The target is a DUF5753 domain-containing protein from Deinococcus.

Target sequence, possibly a single domain: MGWRIFATAEIRDSHATLYLTPQQTVCLRAKAGEALLLDRAYATVEDAIMDAAVQPQLPQPLYDALLDAVERRSHAEAEELRWTPQWPDDS

Starting nanobody sequence: QVQLQESGGGLVQPGGSLRLSCAASGSIINIQYMGWYRQTPGNQRELVATIFKYGLTNYADSLKGRFTISRENAENTVYLQMNSLKPEDTAIYYCKYLQRLPSGYSADYWGQGTQVTVSS

Predicted complex (target, then binder):
Amino acid sequence: MGWRIFATAEIRDSHATLYLTPQQTVCLRAKAGEALLLDRAYATVEDAIMDAAVQPQLPQPLYDALLDAVERRSHAEAEELRWTPQWPDDS
Amino acid sequence: QVQLQESGGGLVQPGGSLRLSCAASGSIINIQYMGWYRQTPGNQRELVATIFKYGLTNYADSLKGRFTISRENAENTVYLQMNSLKPEDTAIYYCKYLQRLPSGYSADYWGQGTQVTVSS
Repeated sequence: MGWRIFATAEIRDSHATLYLTPQQTVCLRAKAGEALLLDRAYATVEDAIMDAAVQPQLPQPLYDALLDAVERRSHAEAEELRWTPQWPDDS
Repeated sequence: QVQLQESGGGLVQPGGSLRLSCAASGSIINIQYMGWYRQTPGNQRELVATIFKYGLTNYADSLKGRFTISRENAENTVYLQMNSLKPEDTAIYYCKYLQRLPSGYSADYWGQGTQVTVSS
């Protein structure tokens, strides 16, 4: 399974993971403890962040931490991954 | 609630530039993102550019490199710099602010639109 973690965020017992699939889609999964808050697929990281922004079940501090984590990954890197992610040679 | 004031549209020749501005005022609580959309007659509004609360930006693929979204630090004003304008950029441009209310639900705010016309 060729998943790549793009960004993670954690606040108290809540966490969110934004990751890329080998099929060039983006998944956002968020949990509070064992409770699933959000688990959705998107075409791009930006689409995921836009959708997460309107989800009332996603705590604002967790969303803010996720957005900060995405921003630290550099805007240019996120856009390159969105266009044609290249899996590095794992050798 | 939130009032948006757009400015900067107008008539420009192909290859020219325009800078759109959108200032928000009123009950501003927690802006998740701000952005620009455009619309031609008979079509749905399409995304042009978005800027998120901490500065991350997103552009429609066809506009990347020609258009730049930006904001003033700690201000509720968003700009769209449009360079190398083409006739197909002719549209009504709308700014959008999205904020999350204390209830947890979101509220969309749209400007009235400003016309951009690119014609020789």

All structures here are computed, so every effect on binding is a prediction, not a measurement.

What does K53R, in the binder's CDR2, do to the starting design?

Predicted binding is about the same. Lysine and arginine both form a salt bridge with target Asp64. Arginine also rests against Asp64 and Leu67, but binder Tyr54 loses its contact with target Asp68. The starting design remains the template, meaning the best design so far.

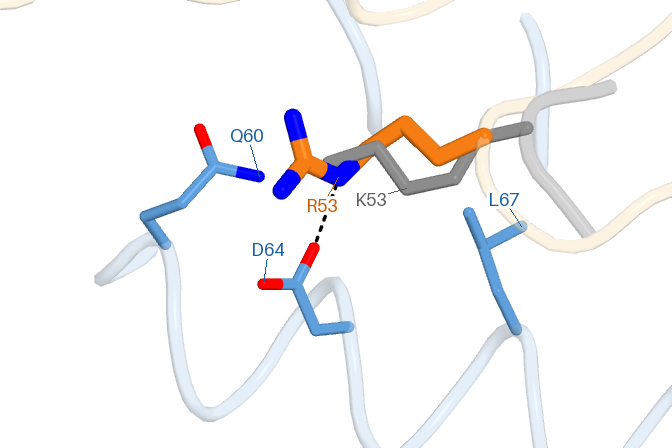
K53R near target Gln60, Asp64 and Leu67, with the old side chain gray, the new one orange and target residues blue. The close-ups each come from a single predicted structure, whose polar contacts are dashed; only those that persist from model to model count as bonds in the text.

How does Y54R + Y105G fare?

It outperforms the template in silico and takes its place. In CDR2, Arg54 keeps the tyrosine's contacts with target Asp64 and Leu67 and forms a salt bridge with Asp68. In CDR3, Gly105 gives up contact with target Pro56. Binder Lys53 gains packing against target Asp64, and binder Leu56 against target Val70 and Glu71. A positive charge plausibly suits this acidic helix, though neither replacement is tested alone.

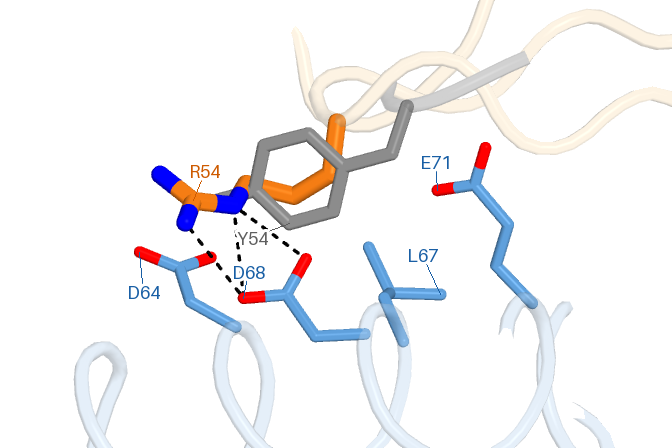
Y54R beside target Asp64, Leu67, Asp68 and Glu71.

What follows from I29P + Q32E in CDR1?

Predicted binding is weaker. Binder Ile29 has no steady target contact, whereas Gln32 touches target Ala53 and Tyr63 and hydrogen-bonds to Gln60 and the Ala53 backbone. The design cannot be placed reliably, so its contacts are unknown. Glutamate lacks glutamine's hydrogen-bond donor, and proline may distort the loop.

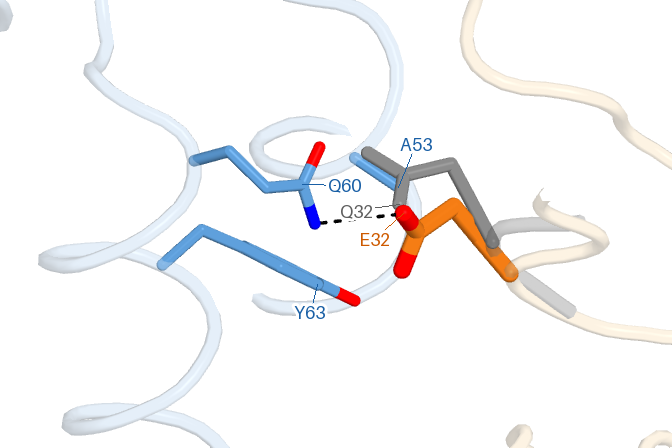
Q32E with target Ala53, Gln60 and Tyr63.

How does F52I + L98T compare?

It underperforms badly in silico, with no dependable binding geometry. In the template, CDR2's Phe52 sits against target Ile49, Met50 and Leu67, and CDR3's Leu98 against target Val54. Smaller side chains may cover these hydrophobic surfaces less well, but the two effects cannot be separated.

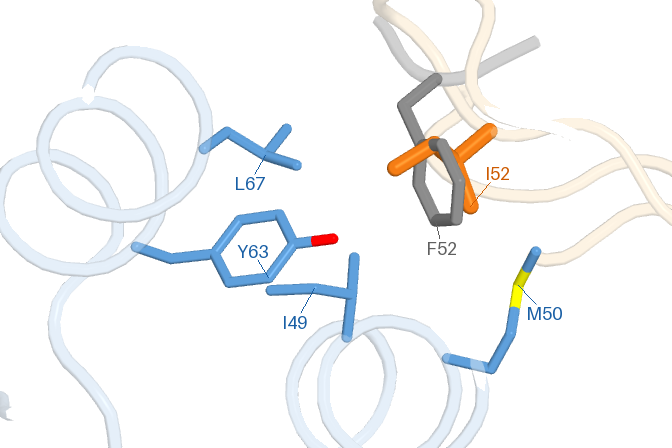
F52I among target Ile49, Met50, Tyr63 and Leu67.

What about T50A + L56W + N58H + R100N?

Predicted binding is far weaker. In the template's CDR2, Thr50 grazes target Met50, Leu56 meets target Val70 and Glu71, and Asn58 meets target Glu46. CDR3's Arg100 hydrogen-bonds to the target backbone at Ala53 and Gln55. The new contacts are uncertain, but tryptophan might crowd the helix, and asparagine may be too short to stand in for arginine.

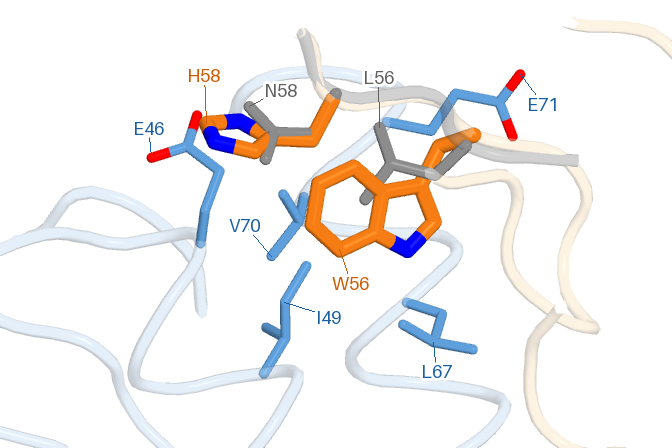
L56W and N58H overlaid on the template's pose, near target Glu46, Val70 and Glu71.

What happens with R100G + G104V in CDR3?

This design falls far below the template in silico and has no trustworthy pose. Glycine removes the side chain that bonds to the backbone of target Ala53 and Gln55. Valine adds bulk where binder Gly104 only brushes target Pro56. Lost hydrogen bonds, a changed loop shape or both could be responsible.

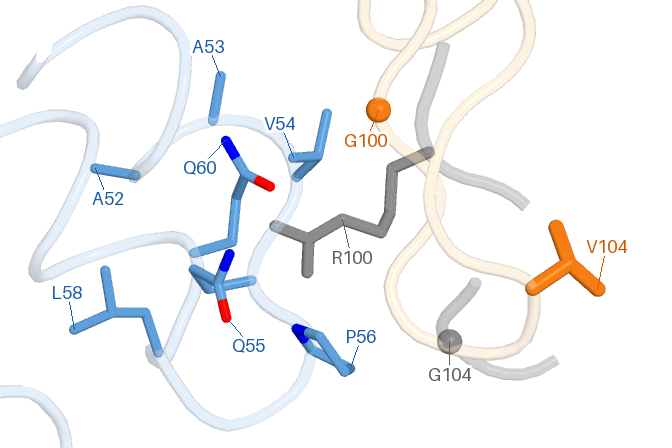
R100G and G104V near target Ala53, Gln55 and Pro56.

Does R54T + S106N change predicted binding?

Yes, it is predicted to be weaker. Binder Thr54 still touches target Leu67 but loses the Asp68 salt bridge and the Asp64 contact, while binder Leu56 loses target Val70. In CDR3, Asn106 keeps serine's contact with target Val54 and adds a hydrogen bond to its backbone. The CDR2 losses appear to outweigh that gain.

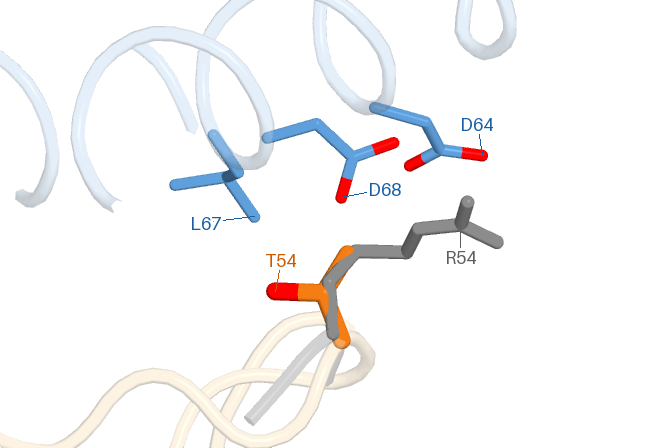
R54T beside target Asp64, Leu67 and Asp68.

And R54F on its own?

It underperforms in silico, and its placement on the target is uncertain. Phenylalanine could in principle lie against target Leu67, but it cannot reproduce arginine's salt bridge with Asp68. This single replacement supports the inference that charge matters at binder position 54.

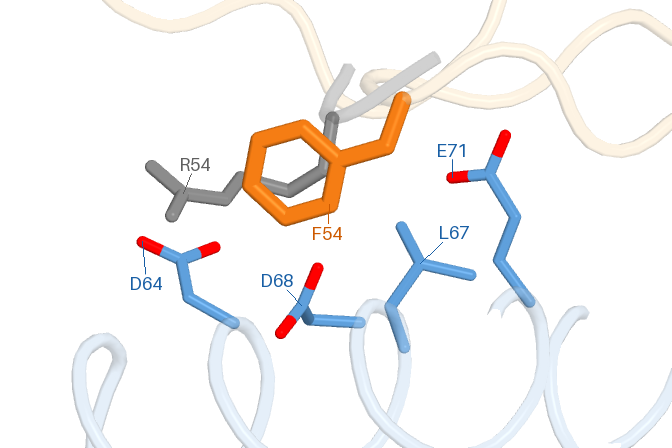
R54F with target Asp64, Leu67, Asp68 and Glu71.

Where does I29S + Q32E + R54K + L98F land?

Far behind the template in silico, with no reliable complex to inspect. Binder Ile29 has no steady contact to lose, and Lys54 keeps a positive charge that could pair with target Asp68. Glu32 may disrupt the hydrogen bonds to target Ala53 and Gln60, and Phe98 may fit poorly against target Val54. No single replacement can be blamed.

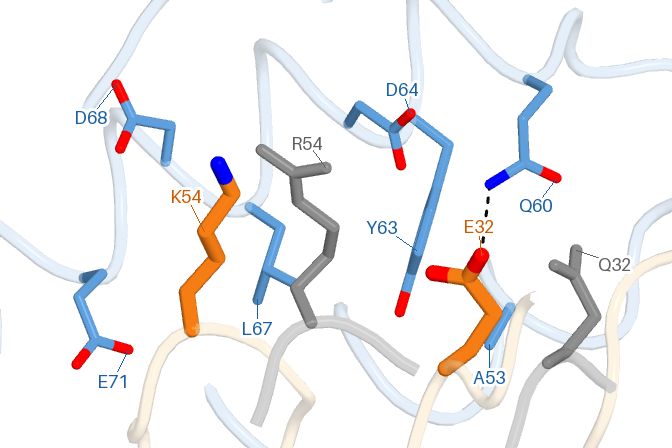
Q32E and R54K with target Ala53, Gln60, Asp64 and Asp68.

What does R100P do by itself?

Predicted binding is far weaker, and no convincing pose emerges. Proline cannot donate the hydrogen bonds that binder Arg100 makes to the backbone of target Ala53 and Gln55. That suggests arginine is an anchor, although proline may also bend CDR3 unfavorably.

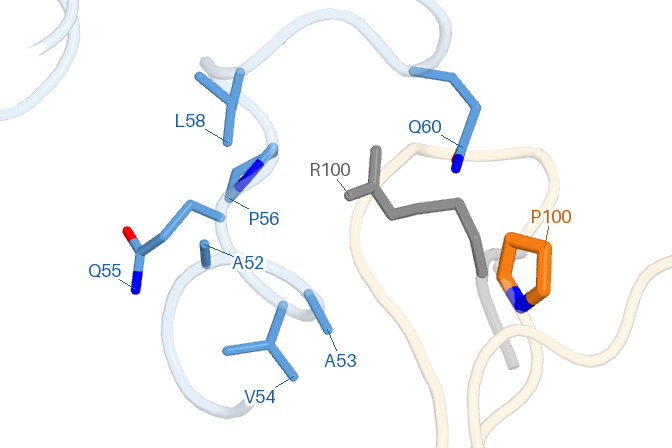
R100P overlaid on the template's pose, near target Ala53, Gln55 and Leu58.

What does K53R do in the current template?

Predicted binding is far stronger, and this design becomes the template. Binder Arg53 keeps lysine's salt bridge and packing with target Asp64 and extends across Gln60, Tyr63 and Leu67. Binder Gln32 meanwhile loses its contact with target Tyr63 and its bond to the Ala53 backbone. Arginine's broad, flat tip probably covers more of the helix while retaining the charge pair. The same replacement was neutral at the start, so its benefit seems to depend on Y54R, Y105G or both.

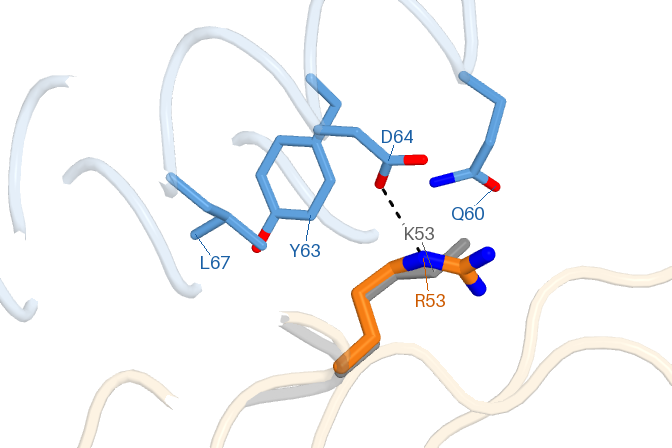
K53R with the old binder overlaid on the new pose, beside target Gln60, Tyr63, Asp64 and Leu67.

How does N30H + Y33H + F52W + L56M perform?

It underperforms by a wide margin in silico, and its contacts cannot be assigned. In the template's CDR1, Asn30 hydrogen-bonds to target Gln60, and Tyr33 lies against target Met50 and Ala53. Binder Phe52 and Leu56 cover target Ile49, Met50, Leu67, Val70 and Glu71 between them. Reshaping all these side chains together may spoil a close fit.

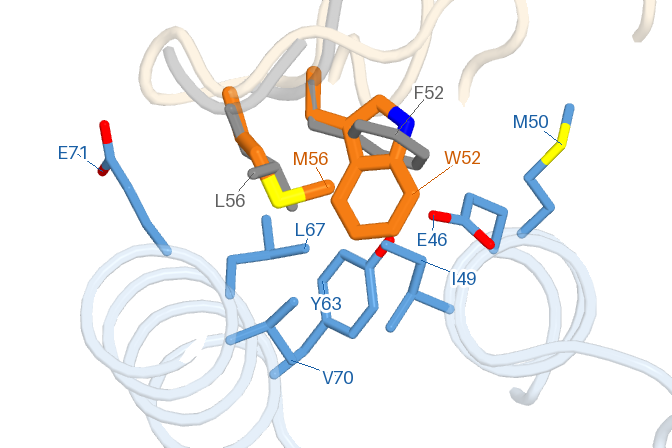
F52W and L56M overlaid on the template's pose, near target Ile49, Met50, Leu67 and Val70.

What comes of F52W + Y59F + L98I + R100K?

Predicted binding is much weaker, with no clear docking arrangement. Binder Tyr59 has no steady contact, and Leu98 touches target Val54. Tryptophan may be too large for Phe52's place against target Ile49, Met50 and Leu67. Lysine may not match Arg100, which in this template bonds to the target backbone at Ala52, Ala53, Gln55 and Leu58.

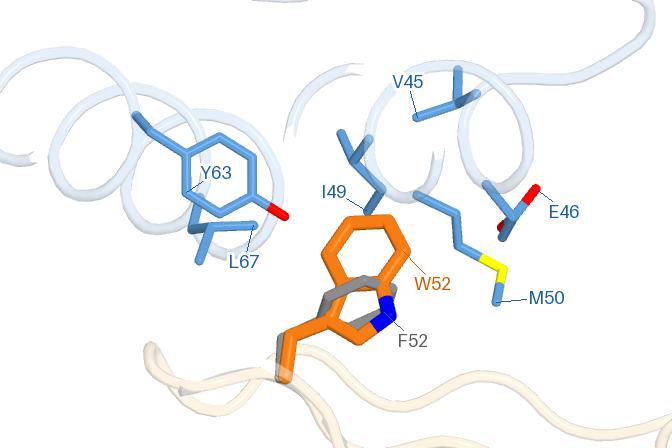
F52W overlaid on the template's pose, among target Ile49, Met50, Tyr63 and Leu67.

What is the effect of Y33K + R100V + G104V + S106I?

The design is far worse in silico and cannot be positioned with confidence. Lysine removes the ring that meets target Met50 and Ala53, and Val100 cannot make arginine's hydrogen bonds. Binder Val104 and Ile106 add branched bulk where small residues sat near target Pro56 and Val54. Any of these could contribute.

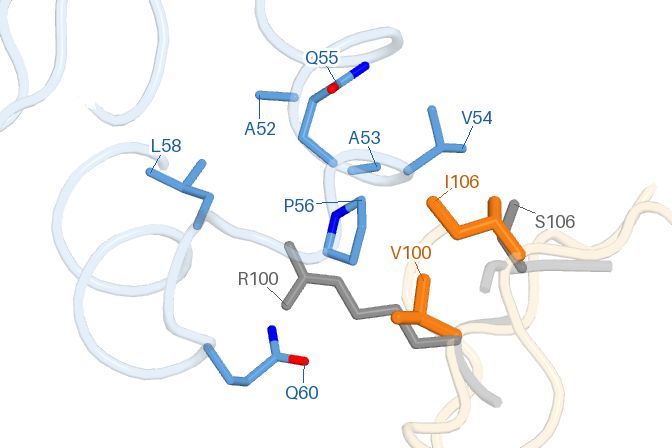
R100V and S106I overlaid on the template's pose, near target Ala53, Val54 and Gln55.

How about I31F + L98I + P102G + D108E?

Predicted binding is stronger, making this the new template. Binder position 31 in CDR1 and positions 102 and 108 in CDR3 have no steady target contact before or after. Ile98 only grazes target Val54, where leucine made fuller contact. The contacts do not explain the gain.

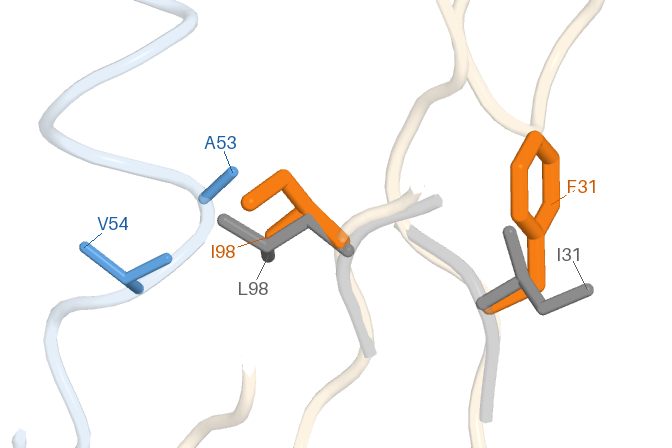
L98I and I31F with target Ala53 and Val54.

Does N58A + G104S make a difference?

Predicted binding is essentially unchanged, so the template stays. Binder Ala58 touches target Glu46 as asparagine did, suggesting the amide is dispensable. Binder Ser104 loses only glycine's faint contact with target Pro56.

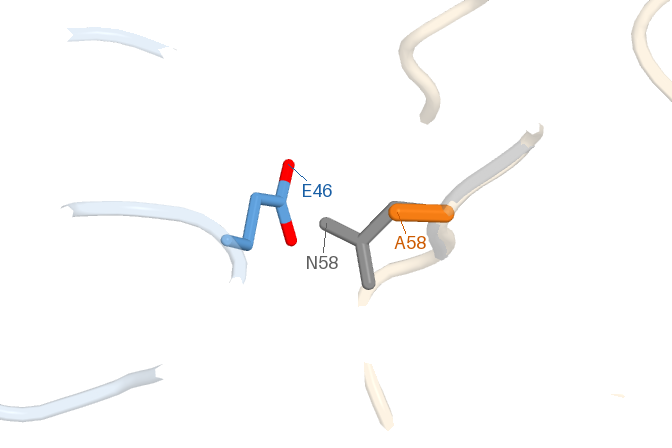
N58A beside target Glu46.

Which design is best overall?

It carries I31F + K53R + Y54R + L98I + P102G + Y105G + D108E. Its interface is confidently modelled, and its predicted binding is far stronger than the starting design's.

Final sequence: QVQLQESGGGLVQPGGSLRLSCAASGSIINFQYMGWYRQTPGNQRELVATIFRRGLTNYADSLKGRFTISRENAENTVYLQMNSLKPEDTAIYYCKYIQRLGSGGSAEYWGQGTQVTVSS

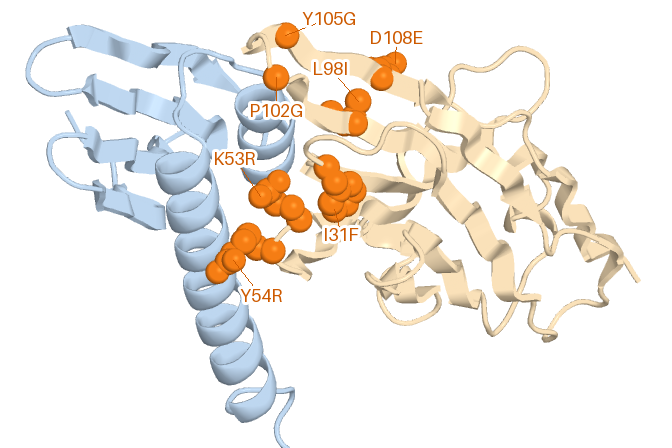
The final complex, with the target pale blue, the binder pale orange and side chains that differ from the start as orange spheres.

What does this target want from a binder?

The predictions favor arginines at binder positions 53 and 54, pairing with target Asp64 and Asp68 while lying against Leu67. They also favor keeping Arg100 to donate hydrogen bonds to the target backbone. Binder Tyr33, Phe52 and Leu56 supply aromatic and aliphatic cover for target Ile49, Met50, Ala53, Leu67 and Val70. The amides of binder Asn30 and Gln32 bond to target Gln60, and binder Ser106 meets target Val54. Support for these packing and amide positions is less direct, since they change only in combinations.

The predictions argue against threonine or phenylalanine at binder position 54 and proline at 100. Every design that replaces Phe52, Tyr33 or Arg100, or introduces Glu32, also underperforms in silico, so those changes are best avoided.